# Editing a minibinder against a cupin type-2 domain-containing protein

The target is a bacterial cupin type-2 domain-containing protein: MNEVPVGKITGRETRDLINGKSVGSRSISLRITDVLPGALCSPGHVHTECEEVIFILSGQGEIKIGEETFPMKVGDAIHLPTGVPHLIRNTGKETMRMACSFSSNDISRDLKSEEGMNF

The starting minibinder is: SSKILKLMEKIERKIEEEIKKNADSNVSPVFIIRIHDDDDDDSGLSLQDVAFFLIRLLMFLQKFSKKKKHKTATFKFPLKSDKN

Predicted complex (target, then binder):
């Protein structure tokens, strides 16, 4: 199995599979995010200059998009355009694994925290 | 795989339809795409298929984004399975 450095962010572990590389004329990132059982991916986030698409590989949870909350389970893909606040939590007893792709090779630069966002 | 390509084409067509419906508005759709059967918590997609799906979908969506407001649209695309 490939050994990819594991990042740690509140409530979750991340593995960057594609970063710092271009696909066609645009930069794309791909990250595996493992949300720990019962964890909240705090704080909420807004992408200022990129978009994100998330696919649920295993587990279950909820995502708050703006003011609305939606369930997430295996096989769900969620599109998060630029400027849309979102917050994710794992509502299960098992790890929720997500594949996350971004239209940026530098996610941290284009990400803004949305403090005070709650379920 | 040919299965994921056919799925992507269906999804892209539906997205274009939804975007056209909102073309004169200041609203960007937020898409929730459910790729599974209700009777099965398995999407039927390998990790490689998912990676391809996400990258292609994201590149496609970049053509249409950047409105100030958003509205959620949910679509279902079950993969055919011989479950019955």
């Amino acid at each position: 199995m490939n050994e990819v450095p594991v990042g740690k962010i509140t409530g979750r572990e991340t593995r960057d599979l594609i970063n710092g590389k271009s696909v066609g004329s645009r930069s794309i990132s791909l990250r595996i995010t493992d949300v720990l059982p019962g964890a909240l991916c705090s704080p909420g986030h807004v992408h200022t200059e990129c978009e994100e698409v998330i696919f649920i590989l295993s587990g279950q949870g909820e995502i708050k998009i703006g003011e609305e909350t939606f369930p997430m389970k295996v096989g769900d893909a969620i599109h998060l355009p630029t400027g849309v606040p979102h917050l994710i939590r794992n509502t299960g007893k098992e790890t929720m694994r997500m594949a996350c792709s971004f239209s940026s090779n530098d996610i941290s630069r284009d990400l803004k925290s949305e403090e005070g966002m709650n379920f | 795989s040919s299965k994921i390509l056919k799925l992507m084409e269906k999804i892209e067509r539906k997205i274009e339809e939804e975007i056209k419906k909102n073309a004169d508005s200041n609203v960007s759709p937020v898409f929730i795409i459910r790729i599974h059967d209700d009777d099965d918590d398995d999407s039927g997609l390998s990790l490689q298929d998912v990676a391809f799906f996400l990258i292609r979908l994201l590149m496609f969506l970049q053509k249409f984004s950047k409105k100030k407001k958003h509205k959620t649209a949910t679509f279902k695309f079950p993969l055919k399975s011989d479950k019955n």

All structures and outcomes here come from computation, not from experiment.

## V30A/F31Y/A51K

The V30A/F31Y/A51K candidate, modelled with the target, is seemingly a far weaker binder than the starting design. On the binder's first strand, A30 still touches target I65 and P81, and Y31 keeps the backbone hydrogen bond to target H79. On its second helix, K51 now presses against target L30. A charge beside that leucine may be costly, though the edits cannot be separated.

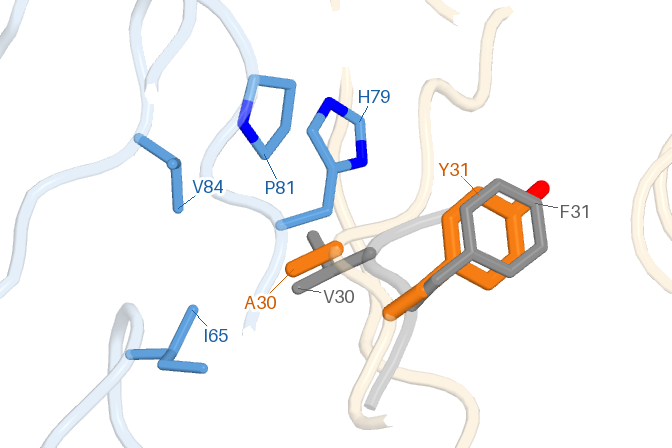
V30A and F31Y, with old side chains gray and new ones orange, beside target I65, H79, P81 and V84 in blue. Here and below, any dashes link polar atoms that lie close in one sampled model; only those that persist from model to model count as bonds in the text.

## I35V/L54V

The starting design is next modified through I35V/L54V, and its predicted affinity holds steady. Binder V35 keeps the strand's backbone bond to target G75 and adds packing there. In the helix, V54 loses target A99 but retains V53, F55 and S101, suggesting that smaller hydrophobic side chains suffice.

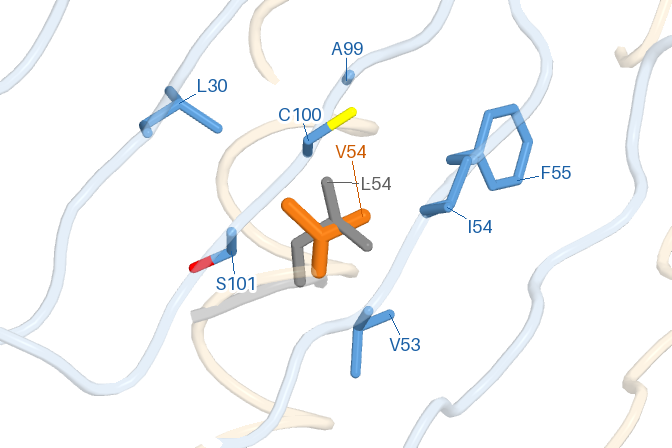
L54V among target V53, F55, A99 and S101.

## I33W/R34N

For the binder in complex with the target, I33W/R34N is predicted to reduce affinity sharply. Binder W33 keeps its backbone bond to target A77 and packs against it. N34 hydrogen-bonds to target V74 and D76, but the salt bridge to D76 disappears, as does the bond from binder H36. A neutral amide may replace the charge pair poorly, although the bulky tryptophan could also contribute.

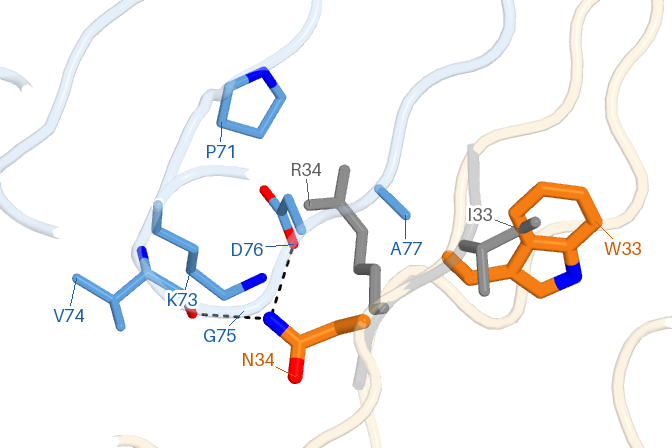
I33W and R34N near target V74, G75, D76 and A77.

## P29V/L47I

Modelled in the complex, P29V/L47I seems to bind no differently from the starting design. Binder V29 gains a backbone hydrogen bond to target H79, while helix residue 47 loses its contact with target L57. These changes may offset each other, or both may matter little.

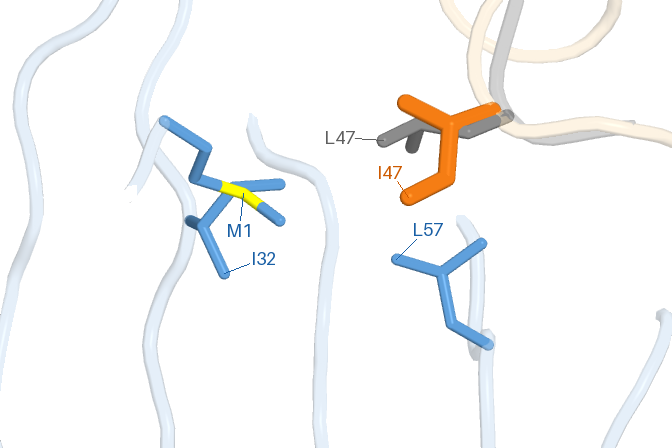
L47I with target M1, I32 and L57.

## L45V/L61F

With L45V/L61F, predicted affinity falls steeply. In the binder's loop, V45 no longer reaches target F55, and binder S43 loses that contact too. Helix residue F61 lies against target H79, as the leucine did. Uncovering the target's aromatic F55 is a plausible cost, but the larger residue at binder position 61 may share the blame.

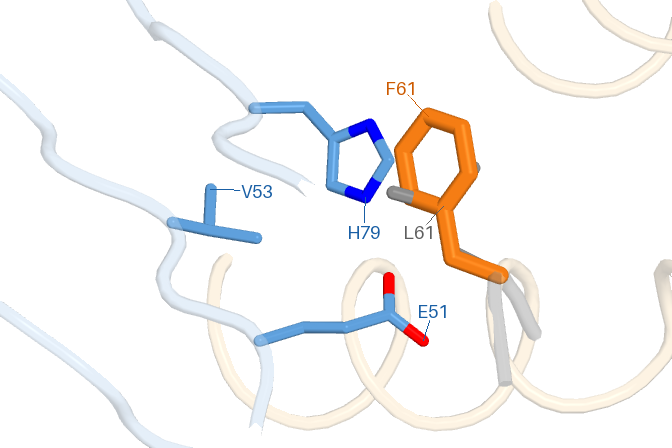
L61F beside target E51, V53 and H79.

## L45F/L58V

The L45F/L58V pair is computed to enhance affinity. Binder F45 keeps the contact with target F55 and extends to V74 and G75. In the helix, V58 gives up target I28 and S103, gains E52, and retains E51, V53, S101 and F102. Binder I4 also reaches target F55, while binder L47 shifts from target L57 to I32. The broad phenyl ring may cover this nonpolar patch better, though neither edit is tested alone. Both carry forward into the running best.

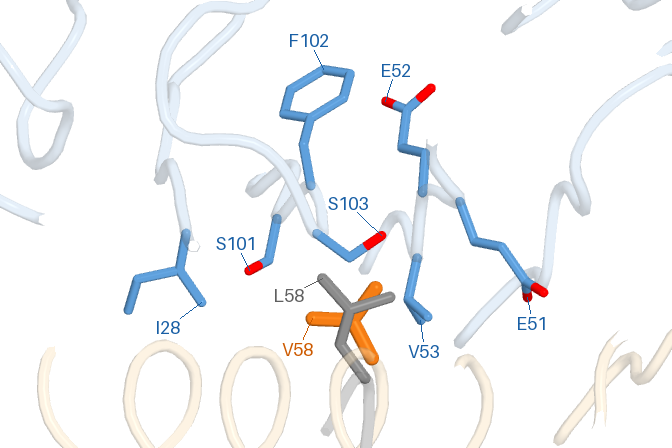
L58V among target I28, E51, E52, V53, S101, F102 and S103.

## F45Q/L47A/K67I

In the model, F45Q/L47A/K67I appears to bind far more weakly than the running best. No reliable placement emerges, so its contacts are unknown. Beforehand, binder F45 covers target F55, V74 and G75, binder L47 touches target I32, and loop residue K67 has no stable partner. A polar glutamine and a short alanine probably remove useful hydrophobic packing.

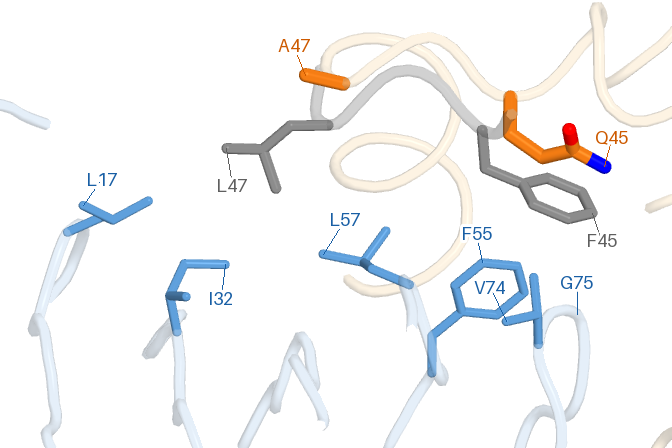
F45Q and L47A with target I32, F55, L57, V74 and G75.

## V30I/L54V/A73V

The binder is modified through V30I/L54V/A73V, and its predicted affinity rises. The longer I30 keeps target P81 and adds V84. Binder V54 again loses only target A99, and position 73, on the binder's second strand, makes no lasting contact before or after. Extra nonpolar packing at position 30 is a possible explanation, but the other edits may contribute. This candidate becomes the running best.

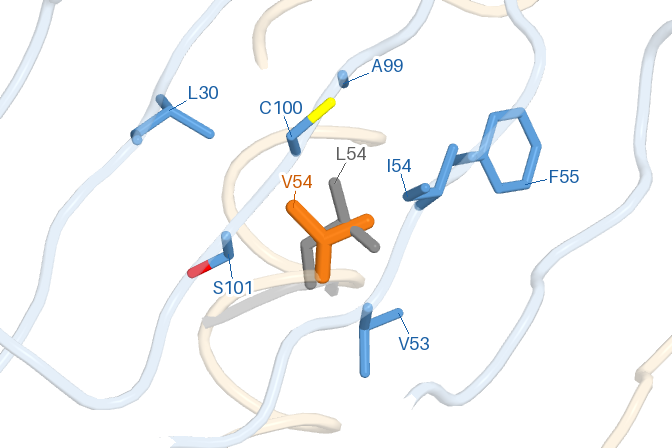
L54V beside target V53, F55, A99 and S101.

## F45N/I55F/L61F

In the complex, F45N/I55F/L61F is expected to reduce affinity greatly. Binder F55 spreads from target I28 onto I18, S29, L30 and S101, and binder F61 adds target V53. However, the small, polar N45 abandons target F55, V74 and G75, and binder I4 and V54 also leave target F55. New helix contacts apparently cannot compensate, and the added rings may themselves fit poorly.

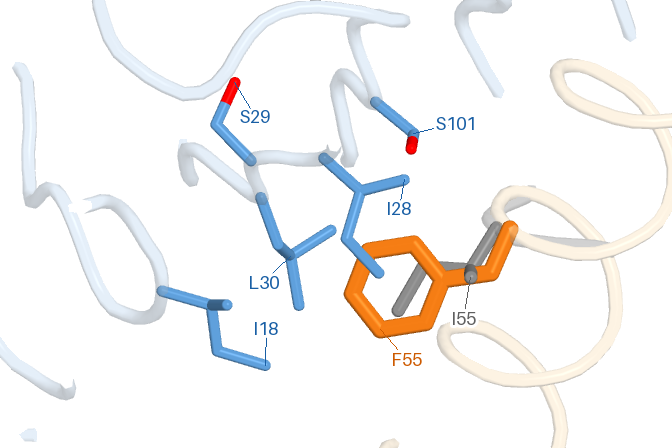
I55F with target I18, I28, S29, L30 and S101.

## I32M/I33N/F53I

The modelled I32M/I33N/F53I candidate is seemingly a much weaker binder, and its position on the target is uncertain. In the running best, binder I32 touches target F70, I33 pairs with the backbone of target A77, and binder F53 covers target F55 and A77. Asparagine suits strands less well than isoleucine and might disrupt the pairing, but no dependable contacts confirm this.

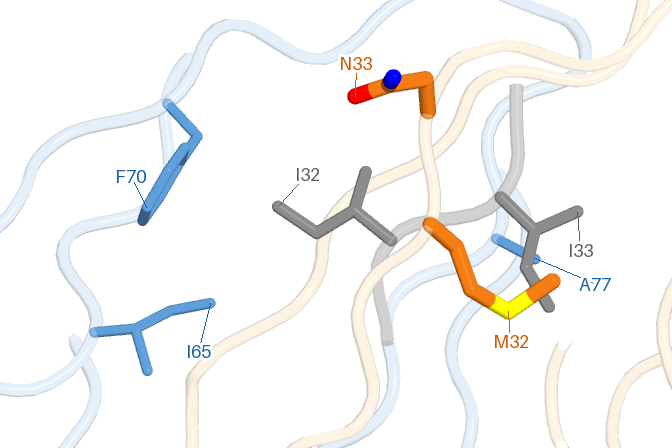
I32M and I33N, laid onto the earlier design's pose, near target I65, F70 and A77.

## I30V/R34Y

With I30V/R34Y, computed affinity falls. Binder V30 still touches target P81 and V84 and adds I65. Y34 rests against target D76 but loses arginine's salt bridge to it and hydrogen bond to the target P71 backbone. Binder F45 also slips off target F55 and V74. These losses seem a likelier cause than the shorter residue 30.

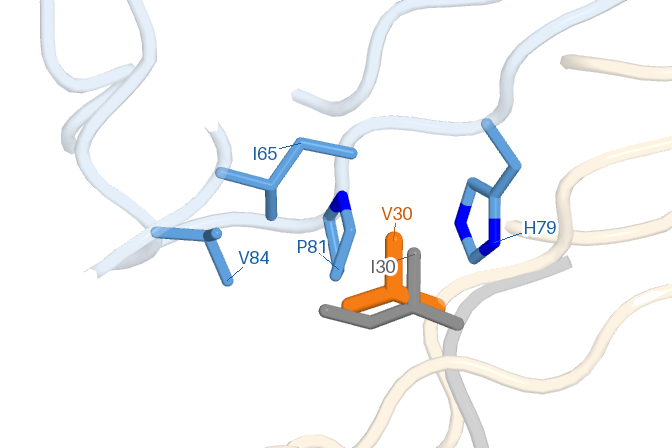
I30V near target I65, H79, P81 and V84.

## F45W/L61Y

The F45W/L61Y pair is predicted to be an affinity-reducing change. Binder W45 keeps target F55 but loses V74 and G75, while Y61 adds target V53 to its H79 contact. Tryptophan may have an unsuitable shape for the patch, or a ring at position 61 may be unfavorable.

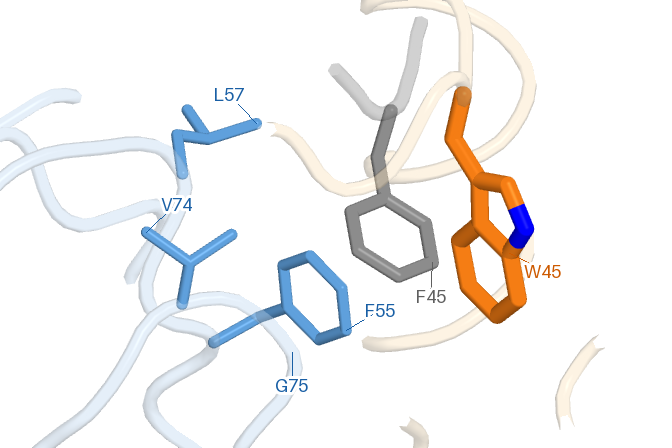
F45W with target F55, L57, V74 and G75.

## I32L/R34Y

Modelled with the target, I32L/R34Y looks weaker than the running best. Binder L32 keeps target F70 and adds I78. Y34 again forfeits the salt bridge to target D76 and the bond to P71, and binder F45 again leaves target F55 and V74. The repetition implicates R34Y without isolating it.

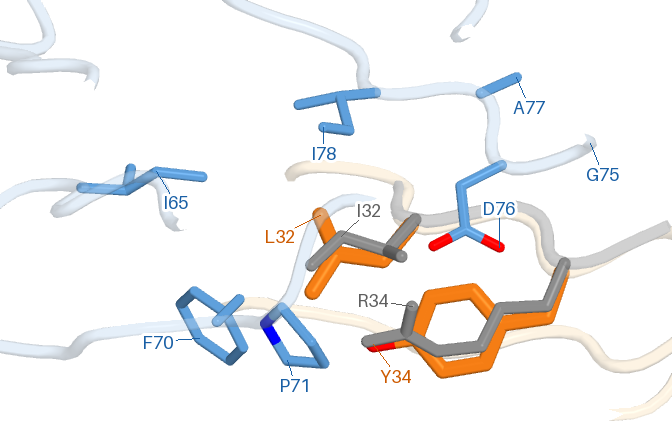
I32L and R34Y beside target F70, P71, D76 and I78.

## F31I/H36F/M59Q

When the binder takes on F31I/H36F/M59Q, its predicted affinity drops. Binder I31 preserves the bonds and packing with target H79, position 36 remains unengaged, and helix residue Q59 still touches target I28. These local contacts do not explain the result, although elsewhere binder F45 loses target F55 and V74.

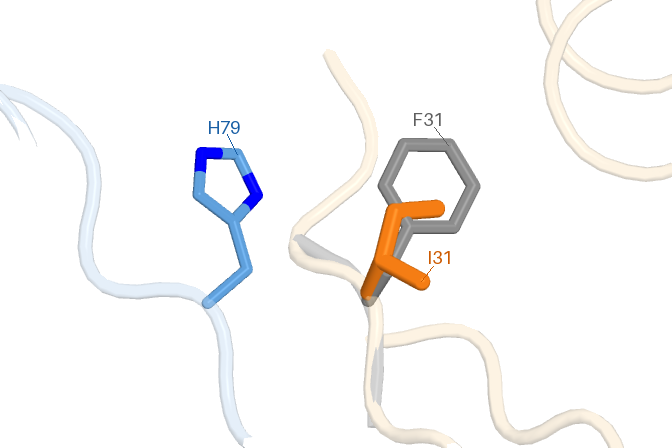
F31I beside target H79.

## H36Y/F53L

For the bound design, H36Y/F53L is computed to be roughly affinity-neutral. Binder position 36 still has no stable partner. Binder L53 loses target A77 but stays against target F55, suggesting that an aliphatic side chain can do much of the ring's work here. The running best is unchanged.

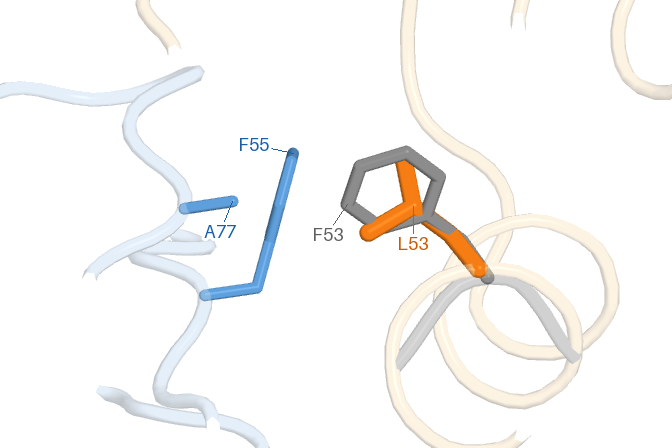
F53L with target F55 and A77.

## N22G/H36K

The N22G/H36K candidate, as modelled, binds about as well as the running best. Neither position 22, in the binder's first helix, nor strand position 36 holds a target contact before or after, which fits the outcome. Neither edit is kept.

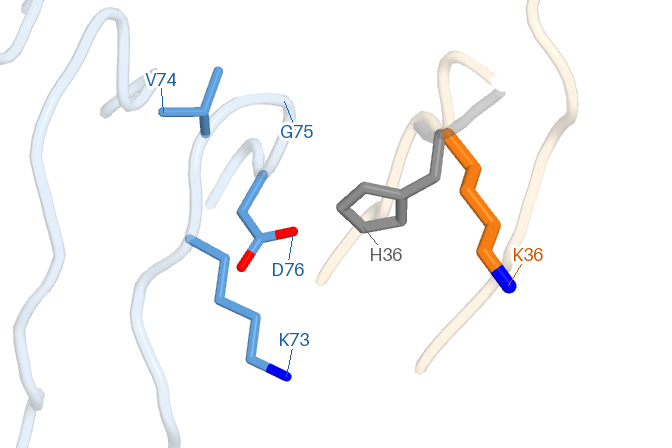
H36K with target K73, V74, G75 and D76.

## V30I/L45F/L54V/L58V/A73V and what the target wants

The overall best combines L45F/L58V with V30I/L54V/A73V. It has a confidently modelled interface and is predicted to bind far better than the starting design.

Its sequence is: SSKILKLMEKIERKIEEEIKKNADSNVSPIFIIRIHDDDDDDSGFSLQDVAFFVIRLVMFLQKFSKKKKHKTVTFKFPLKSDKN

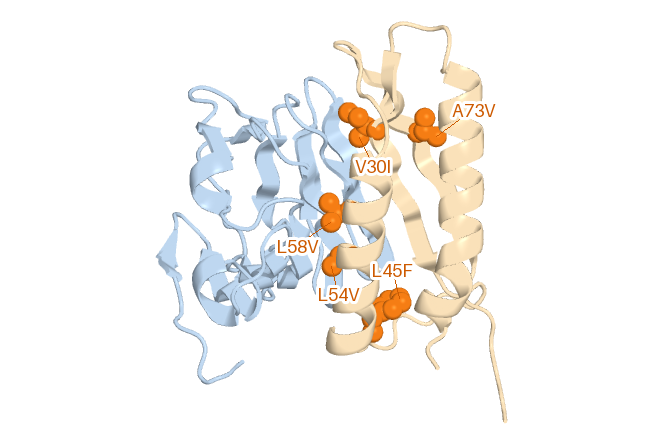
The final complex, with the target pale blue, the binder pale orange and side chains that differ from the start as orange spheres.

The predictions favor a binder strand whose backbone, at positions 31, 33 and 35, pairs with target H79, A77 and G75. Along it, they favor isoleucine at 30 against target P81 and V84, a hydrophobic residue at 32 against target F70, and arginine at 34, whose charge complements target D76.

They also favor nonpolar cover over target V53 and F55. Phenylalanine at binder position 45 appears the best fit of those tried, spanning target F55, V74 and G75. The binder's second helix supplies the neighboring surface through hydrophobic residues 50, 53, 54, 57 and 58. Modest size seems enough there: valine serves at 54 and 58, and leucine is tolerated at 53. Binder position 36 accepts tyrosine or lysine with little predicted effect.

The predictions argue against small or polar residues at binder position 45, replacing I33 or R34, aromatic rings at 61, and lysine at 51 facing target L30. Each warning rests on combined edits and remains an inference. Overall, the models favor preserving the strand pairing, the salt bridge and the packing around target F55 over adding bulk to gain contacts elsewhere.